# Mutational analysis of a nanobody against a peptidase A2 domain-containing protein

Target sequence: MKGYGWPIAPLLAALVKSTASAATLDPATMADGTYTVKVEQVIDARHLKVLLLDSGAEATLAAGRPTVNFSTVRPDDQLKLSTIKGQVVVYVDLTAH

Starting nanobody (VHH) sequence: QVQLQESGGGSVQAGGSLRLSCVASGSTLGIYFIDWYRQAPGKQRELVAGISRDGIIVYGDFVKGRFTISRDNAKNTVYLQMDSLKPEDTAVYYCAAIQIDYNYDFYLYWGHGTQVTVSS

Predicted complex (target, then binder):
Amino acid sequence: MKGYGWPIAPLLAALVKSTASAATLDPATMADGTYTVKVEQVIDARHLKVLLLDSGAEATLAAGRPTVNFSTVRPDDQLKLSTIKGQVVVYVDLTAH
Amino acid sequence: QVQLQESGGGSVQAGGSLRLSCVASGSTLGIYFIDWYRQAPGKQRELVAGISRDGIIVYGDFVKGRFTISRDNAKNTVYLQMDSLKPEDTAVYYCAAIQIDYNYDFYLYWGHGTQVTVSS
Repeated sequence: MKGYGWPIAPLLAALVKSTASAATLDPATMADGTYTVKVEQVIDARHLKVLLLDSGAEATLAAGRPTVNFSTVRPDDQLKLSTIKGQVVVYVDLTAH
Repeated sequence: QVQLQESGGGSVQAGGSLRLSCVASGSTLGIYFIDWYRQAPGKQRELVAGISRDGIIVYGDFVKGRFTISRDNAKNTVYLQMDSLKPEDTAVYYCAAIQIDYNYDFYLYWGHGTQVTVSS
């Protein structure tokens, strides 16, 4: 008699592979308007990598006015921001530090 | 709602001057800044100048002291004085306003544009 002691095959292996990467959005295709984002990376004082919370897409956004500066922004902050031609013209950091 | 109306565009010779006006009307409470943008055929819009509610002024790099932004709060009007005009200043000039409400939501408004033509 043999047949017991077989390892139970993991039935969830295919589910591990189903994780999709977030789509990357070209900022030039963004409609002018207001977005809520989560900061993924502060690249420098003029550039952010963000997750757009409405769509789940990622984008790298540049400052679009001389008054816009990201040096006080931190990863994982939530911002409300407005863009013109995919560039940030104003933001409010909703996350307290 | 905010409505923006530009005026003062026209044709001038190089070296000439024009004064643009942007009149804001409607529910103007909470306007944070008003900017001038321009767009030449085949080019992207570019920031010319902006003025905030607190009086902070910005200029695009190409301005180099040739343009001056100002406002008259009693008239809800922003002016762009353009001096020493060059043929490359030929474009449609738009005013844009950002309004912020008590929930930190931003609203963007555009005017219809006014044509500026500078001949050599």

The target is a peptidase A2 domain-containing protein from a Vulcanimicrobiota bacterium. All structures and binding effects described here are predicted by computation rather than measured. Residues are numbered sequentially along each chain, without an antibody numbering scheme.

The site comprises the target's strand residues Gly33, Thr34, Lys80 to Ile84 and Val89 to Val92, together with loop residues Asp32, Gly64 to Thr67 and Lys85. The nanobody meets it with all three complementarity-determining regions (CDRs) and part of its framework. Every mutation is made in the binder, and each mutant is built from and compared with the reference, the best design so far.

## p.Phe33Pro and p.Ile98Val

Applied to the starting binder, p.Phe33Pro with p.Ile98Val is predicted to be highly detrimental to binding. In the reference, Phe33 of CDR1 rests against the target's Arg65, Val89 and Val90, and Ile98 of CDR3 against Val89. The mutant cannot be placed reliably. Both mutations remove nonpolar surface, and proline also constrains the backbone, so either could be responsible.

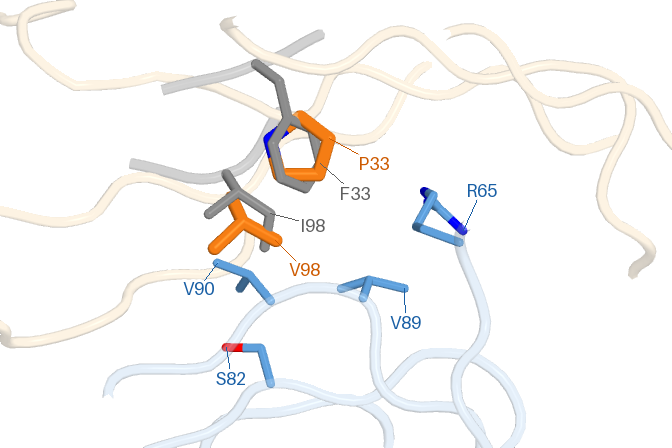
Mutations p.Phe33Pro and p.Ile98Val near target Arg65, Val89 and Val90, with old side chains gray, new ones orange and target residues blue. The close-ups each come from a single predicted structure, whose polar contacts are dashed; the discussion ignores those that don't recur across predictions.

## p.Tyr32Lys and p.Phe106Thr

The pair p.Tyr32Lys and p.Phe106Thr sharply reduces predicted binding. In CDR1, Lys32 loses the tyrosine's contact with target Val90. In CDR3, Phe106 lies against the target's Thr34, Lys80, Leu81, Ser82, Val90, Tyr91 and Val92, with a backbone hydrogen bond to Thr34. Threonine keeps that bond and adds hydrogen bonds to Thr34 and Ser82, but packs only against Lys80 and Val90. Binder Ile100 gains the target's Val90 and Val92, while Phe33 loses Val89 and Val90. The new contacts apparently cannot compensate for the missing rings.

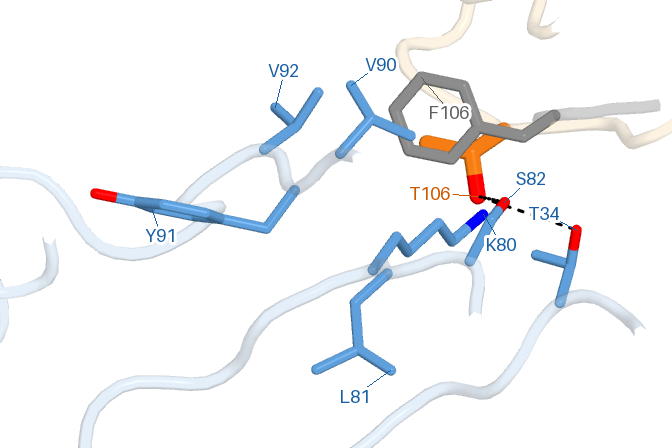
Mutation p.Phe106Thr among target Thr34, Lys80, Ser82 and Val90.

## p.Phe106Trp

Computationally, the binder carrying p.Phe106Trp binds far less favorably than the reference. No dependable pose emerges to replace the extensive packing of Phe106. Since this mutation stands alone, aromatic character is evidently insufficient, and the larger indole may fit this surface poorly.

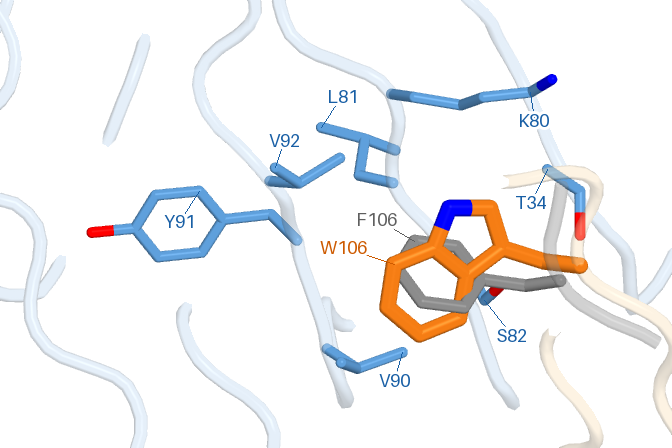
Mutation p.Phe106Trp beside target Thr34, Lys80 to Ser82 and Val90 to Val92.

## p.Tyr32Gly and p.Phe106Tyr

Combining p.Tyr32Gly with p.Phe106Tyr is predicted to be very harmful to binding. The position of the binder again becomes uncertain. Glycine removes the ring that meets target Val90, while tyrosine adds a hydroxyl to the closely surrounded ring at binder position 106. Their effects cannot be separated.

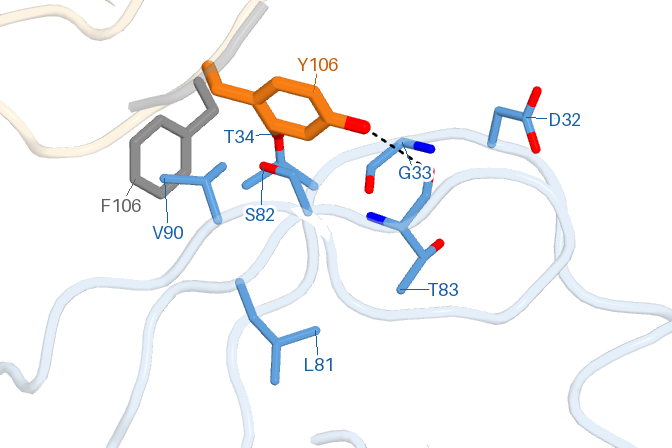
Mutation p.Phe106Tyr near target Thr34, Leu81, Ser82 and Val90.

## p.Val58Asp and p.Tyr59Phe

Relative to the reference, p.Val58Asp with p.Tyr59Phe improves predicted binding. In CDR2, Val58 touches only the target's Pro66. Aspartate packs along Arg65, Pro66 and Thr67, forms a salt bridge with Arg65, and hydrogen-bonds to both the backbone and side chain of Thr67. Neighboring binder Ile56 gains Thr67 too, although Phe33 loses Val89. Binder residue 59 only grazes target Pro66 before and after, so the carboxylate is the likelier cause, though it is not isolated here. Both mutations enter the reference.

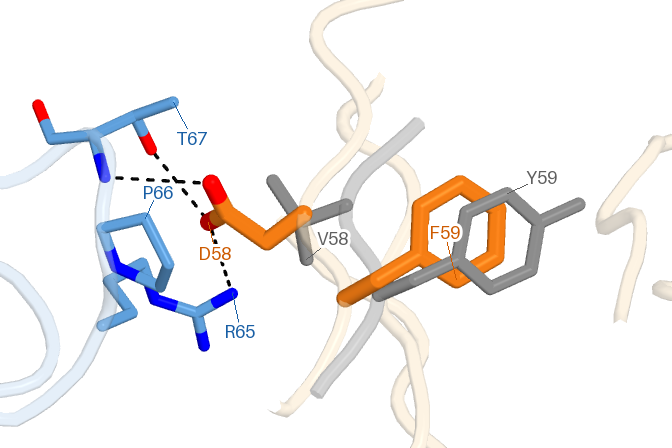
Mutations p.Val58Asp and p.Tyr59Phe beside target Arg65, Pro66 and Thr67.

## p.Phe33Gly and p.Tyr104Phe

The binder carrying p.Phe33Gly and p.Tyr104Phe is computed to bind much less well than the reference. Gly33 retains none of the ring's packing against target Arg65 and Val90. In CDR3, Tyr104 reaches the target's Val92 and Leu94, whereas phenylalanine reaches only Val92. Framework Arg45 also loses its backbone hydrogen bond to target Lys85. Removing a whole ring is the more drastic change, but both mutations may contribute.

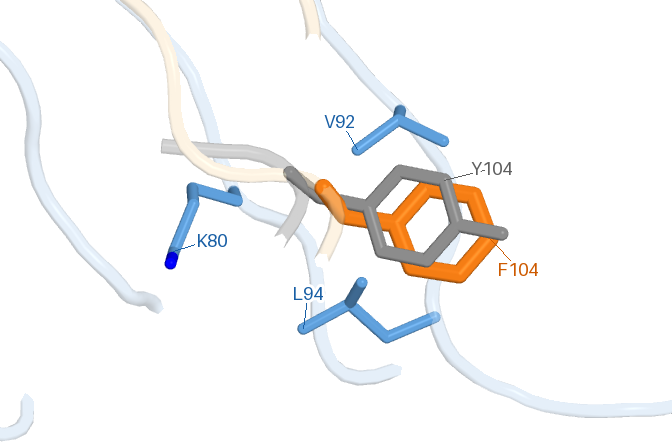
Mutation p.Tyr104Phe near target Lys80, Val92 and Leu94.

## p.Asp58Tyr and p.Phe106Trp

Together, p.Asp58Tyr and p.Phe106Trp are predicted to be strongly detrimental. Tyr58 lies against target Arg65 and Pro66 but lacks the salt bridge and the hydrogen bonds to Thr67. Trp106 keeps much of the phenylalanine's packing, yet loses target Leu81 and the backbone hydrogen bond to Thr34. Nearby, binder Asn103 loses its backbone hydrogen bond to target Lys80, suggesting that the bulkier ring displaces CDR3.

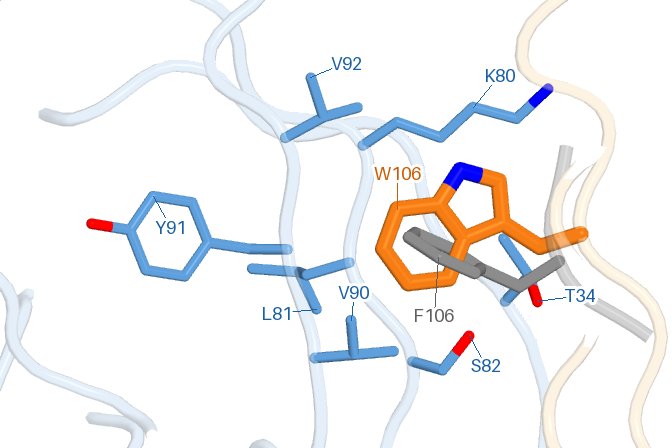
Mutation p.Phe106Trp among target Thr34, Lys80, Leu81 and Val90 to Val92.

## p.Asp58Ser and p.Asn103Gly

The effect of p.Asp58Ser with p.Asn103Gly is a large reduction in predicted binding. Ser58 keeps only the contact with target Pro66, its hydroxyl replacing none of the carboxylate's bonds. In CDR3, Gly103 merely brushes target Lys80, where asparagine makes a backbone hydrogen bond, perhaps because glycine loosens the loop. Binder Arg45 also exchanges its hydrogen bond to target Lys85 for simple packing.

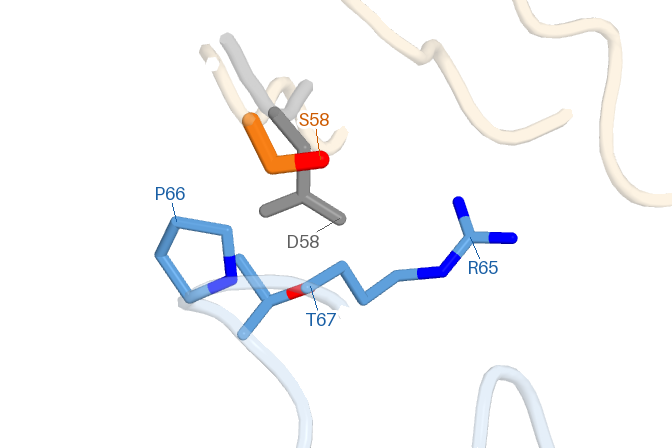
Mutation p.Asp58Ser beside target Arg65, Pro66 and Thr67.

## p.Asp35Leu

In the model, the binder carrying p.Asp35Leu binds more favorably than the reference. Asp35 of CDR1 forms a salt bridge with target Arg65; leucine gives this up and packs against Val89. With binder Asp58 already pairing with the arginine, a second carboxylate may be worth less than a well-fitting nonpolar contact, since burying a charge means stripping away its water. The mutation is carried forward.

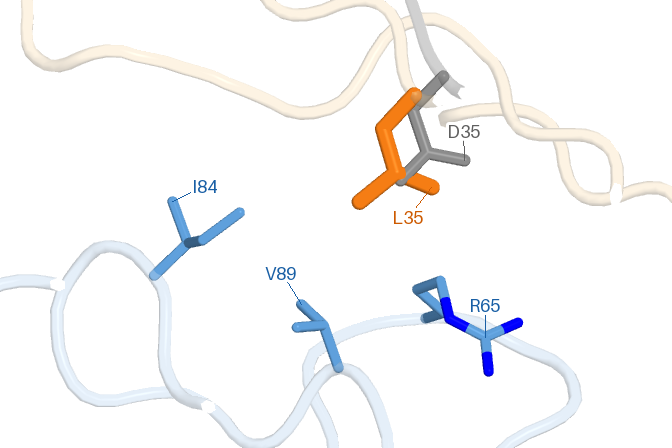
Mutation p.Asp35Leu near target Arg65, Ile84 and Val89.

## p.Ile98Gly and p.Phe106Ser

Introducing p.Ile98Gly and p.Phe106Ser is expected to impair binding severely. In the current reference, Ile98 covers target Val89 and Val90, and Phe106 spreads across the adjacent strands. The mutant has no credible pose, plausibly because glycine and serine leave CDR3 with too little hydrophobic surface.

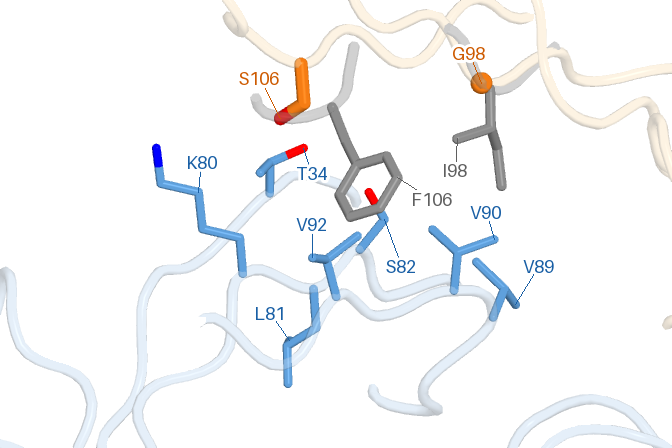
Mutations p.Ile98Gly and p.Phe106Ser, laid onto the earlier design's pose, near target Thr34, Lys80, Val89, Val90 and Val92.

## p.Leu35Phe and p.Asp105Asn

Compared with the reference, p.Leu35Phe with p.Asp105Asn greatly reduces predicted binding. Phe35 keeps target Val89 and also reaches Arg65, but binder Ile98 loses Val89, which hints at crowding. In CDR3, Asn105 replaces the aspartate's salt bridge to target Lys80 with a hydrogen bond. This mutant alone cannot show which change matters.

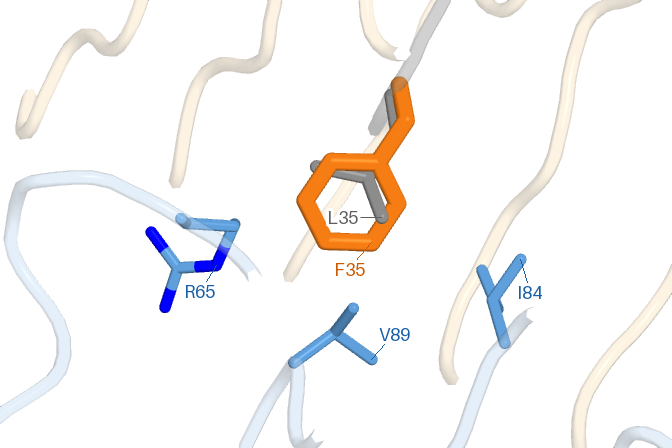
Mutation p.Leu35Phe near target Arg65, Ile84 and Val89.

## p.Leu35Asp and p.Ile100Glu

Computationally, the binder carrying p.Leu35Asp and p.Ile100Glu binds less favorably than the reference. Asp35 recovers the salt bridge to target Arg65 at the expense of Val89. In CDR3, Ile100 only skims target Val92, and glutamate makes no stable contact. Binder Phe106 also loses target Lys80. The result agrees with the earlier preference for Leu35, although the glutamate may share the cost.

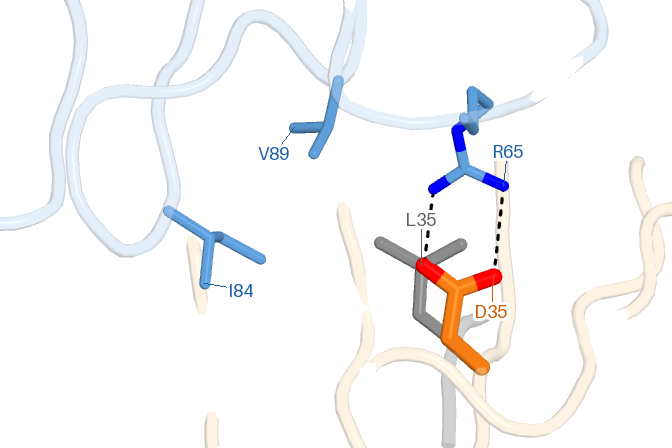
Mutation p.Leu35Asp near target Arg65, Ile84 and Val89.

## p.Asp105Asn

On its own, p.Asp105Asn is predicted to be essentially neutral for binding. The salt bridge to target Lys80 again becomes a hydrogen bond, which apparently suffices. This points to p.Leu35Phe as the main liability in the earlier pairing of the two. The reference keeps Asp105.

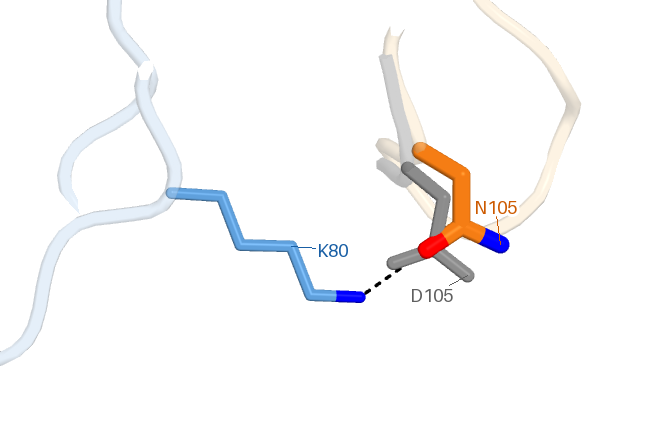
Mutation p.Asp105Asn beside target Lys80.

## p.Leu35Phe and p.Phe106Tyr

The combination of p.Leu35Phe and p.Phe106Tyr lowers predicted binding steeply. Phe35 again touches target Arg65 and Val89 while binder Ile98 loses Val89. Tyr106 keeps the backbone hydrogen bond to target Thr34 and gains a hydrogen bond to the backbone of Val92, but no longer packs against Lys80, Tyr91 or Val92. Binder Asn103 also loses its bond to target Lys80. Because Phe35 is already suspect, the tyrosine's own cost is uncertain.

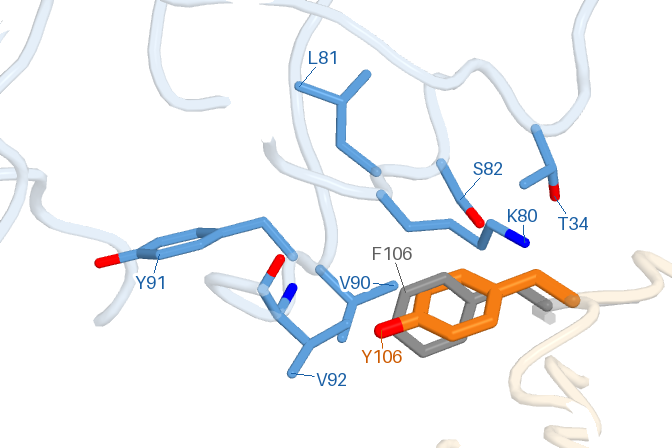
Mutation p.Phe106Tyr among target Thr34, Lys80, Leu81 and Val90 to Val92.

## p.Asp58Thr

The binder carrying p.Asp58Thr is modelled as binding far less favorably than the reference. Its pose cannot be assigned with confidence. Threonine can hydrogen-bond but has no charge to offer target Arg65, so this single mutation supports the inference that the aspartate's bonds to Arg65 and Thr67 anchor CDR2.

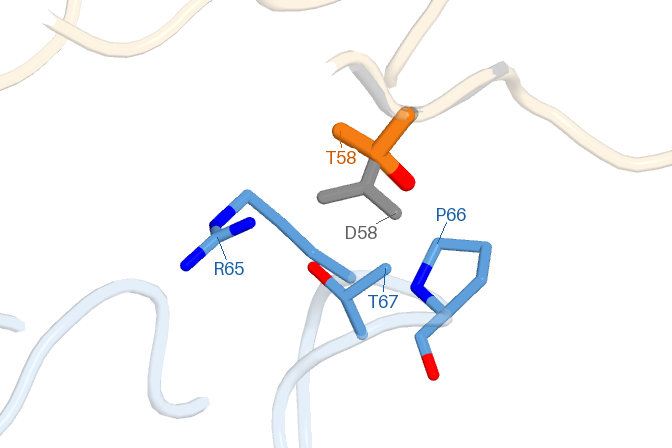
Mutation p.Asp58Thr, laid onto the earlier design's pose, beside target Arg65, Pro66 and Thr67.

## p.Phe33Trp and p.Ile34Thr

Applied together, p.Phe33Trp and p.Ile34Thr are predicted to be beneficial for binding. Trp33 packs against target Arg65 and Val90, just as phenylalanine does, and binder residue 34 makes no persistent target contact in either form. The contacts therefore do not explain the gain. The indole may cover its partners more fully, or threonine may alter how CDR1 sits. Both mutations join the reference.

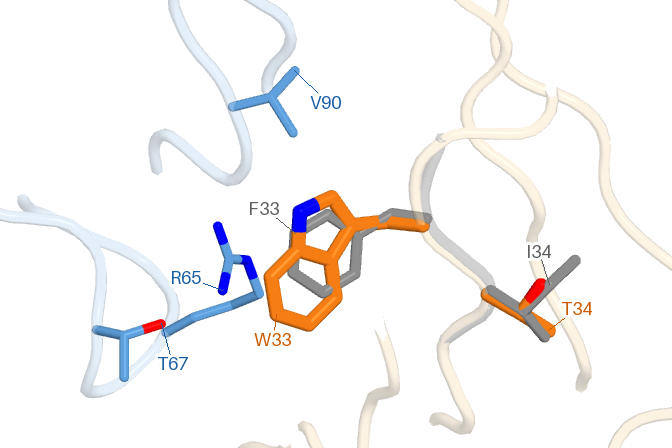
Mutations p.Phe33Trp and p.Ile34Thr near target Arg65, Thr67 and Val90.

## p.Asp58Glu

Relative to the reference, p.Asp58Glu causes a large fall in predicted binding. Glutamate preserves the charge yet holds none of the aspartate's contacts with target Arg65, Pro66 and Thr67. Binder Trp33 also loses target Val90, and Ile56 loses Thr67. The extra methylene probably carries the carboxylate beyond the position where it can engage both the arginine and the threonine.

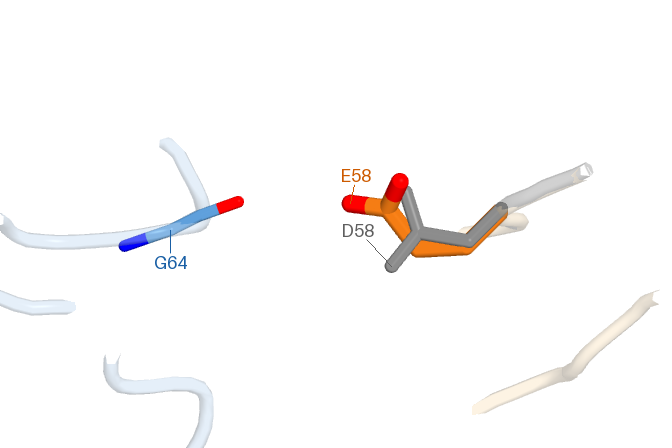
Mutation p.Asp58Glu near target Gly64, with the old binder laid onto the new pose.

## The resulting design

The best design carries p.Phe33Trp, p.Ile34Thr, p.Asp35Leu, p.Val58Asp and p.Tyr59Phe. It is predicted to bind far better than the starting nanobody, and its interface is modelled with confidence.

Final sequence: QVQLQESGGGSVQAGGSLRLSCVASGSTLGIYWTLWYRQAPGKQRELVAGISRDGIIDFGDFVKGRFTISRDNAKNTVYLQMDSLKPEDTAVYYCAAIQIDYNYDFYLYWGHGTQVTVSS

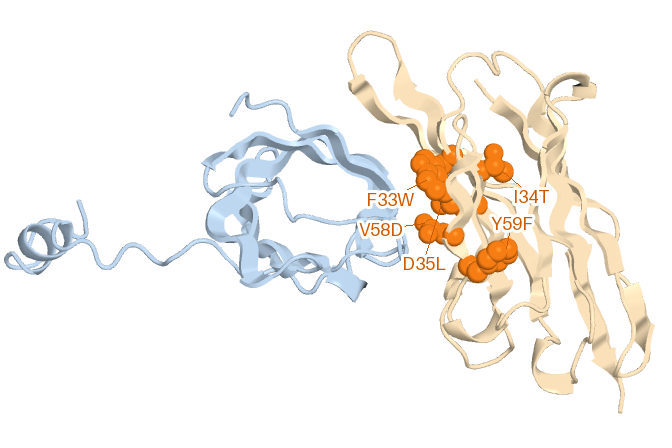
The whole final complex, with the target pale blue, the binder pale orange and side chains that differ from the start shown as orange spheres.

## What the target requires of a binder

The predictions favor a short carboxylate facing the target's Arg65 to Thr67 loop and closely fitted hydrophobic side chains over its strands. Binder position 58 appears to need aspartate: threonine and glutamate each fare much worse alone, as do mutants containing serine or tyrosine. At binder position 106, phenylalanine is favored across target Thr34, Lys80, Leu81 and Val90 to Val92. Tryptophan is costly by itself, while tyrosine, threonine and serine appear only in unfavorable pairs.

In CDR1, the models favor an aromatic residue at position 33 against target Arg65 and Val90, and leucine at position 35 against Val89, where aspartate does less well and phenylalanine seems too bulky. Binder Tyr32, Ile98, Asn103 and Tyr104 are prudent to retain, although none is varied alone. Position 105 accepts aspartate or asparagine opposite target Lys80. The binder's Tyr37, Leu108 and Trp110 against target Ile84, and its Arg45 against Asp32 and Lys85, remain untested.

The predictions argue against stripping nonpolar side chains from the target's Val89 and Val90, enlarging residues that already fit, and assuming that a similar side chain will serve: even a change that preserves charge or aromaticity can undo the modelled interface.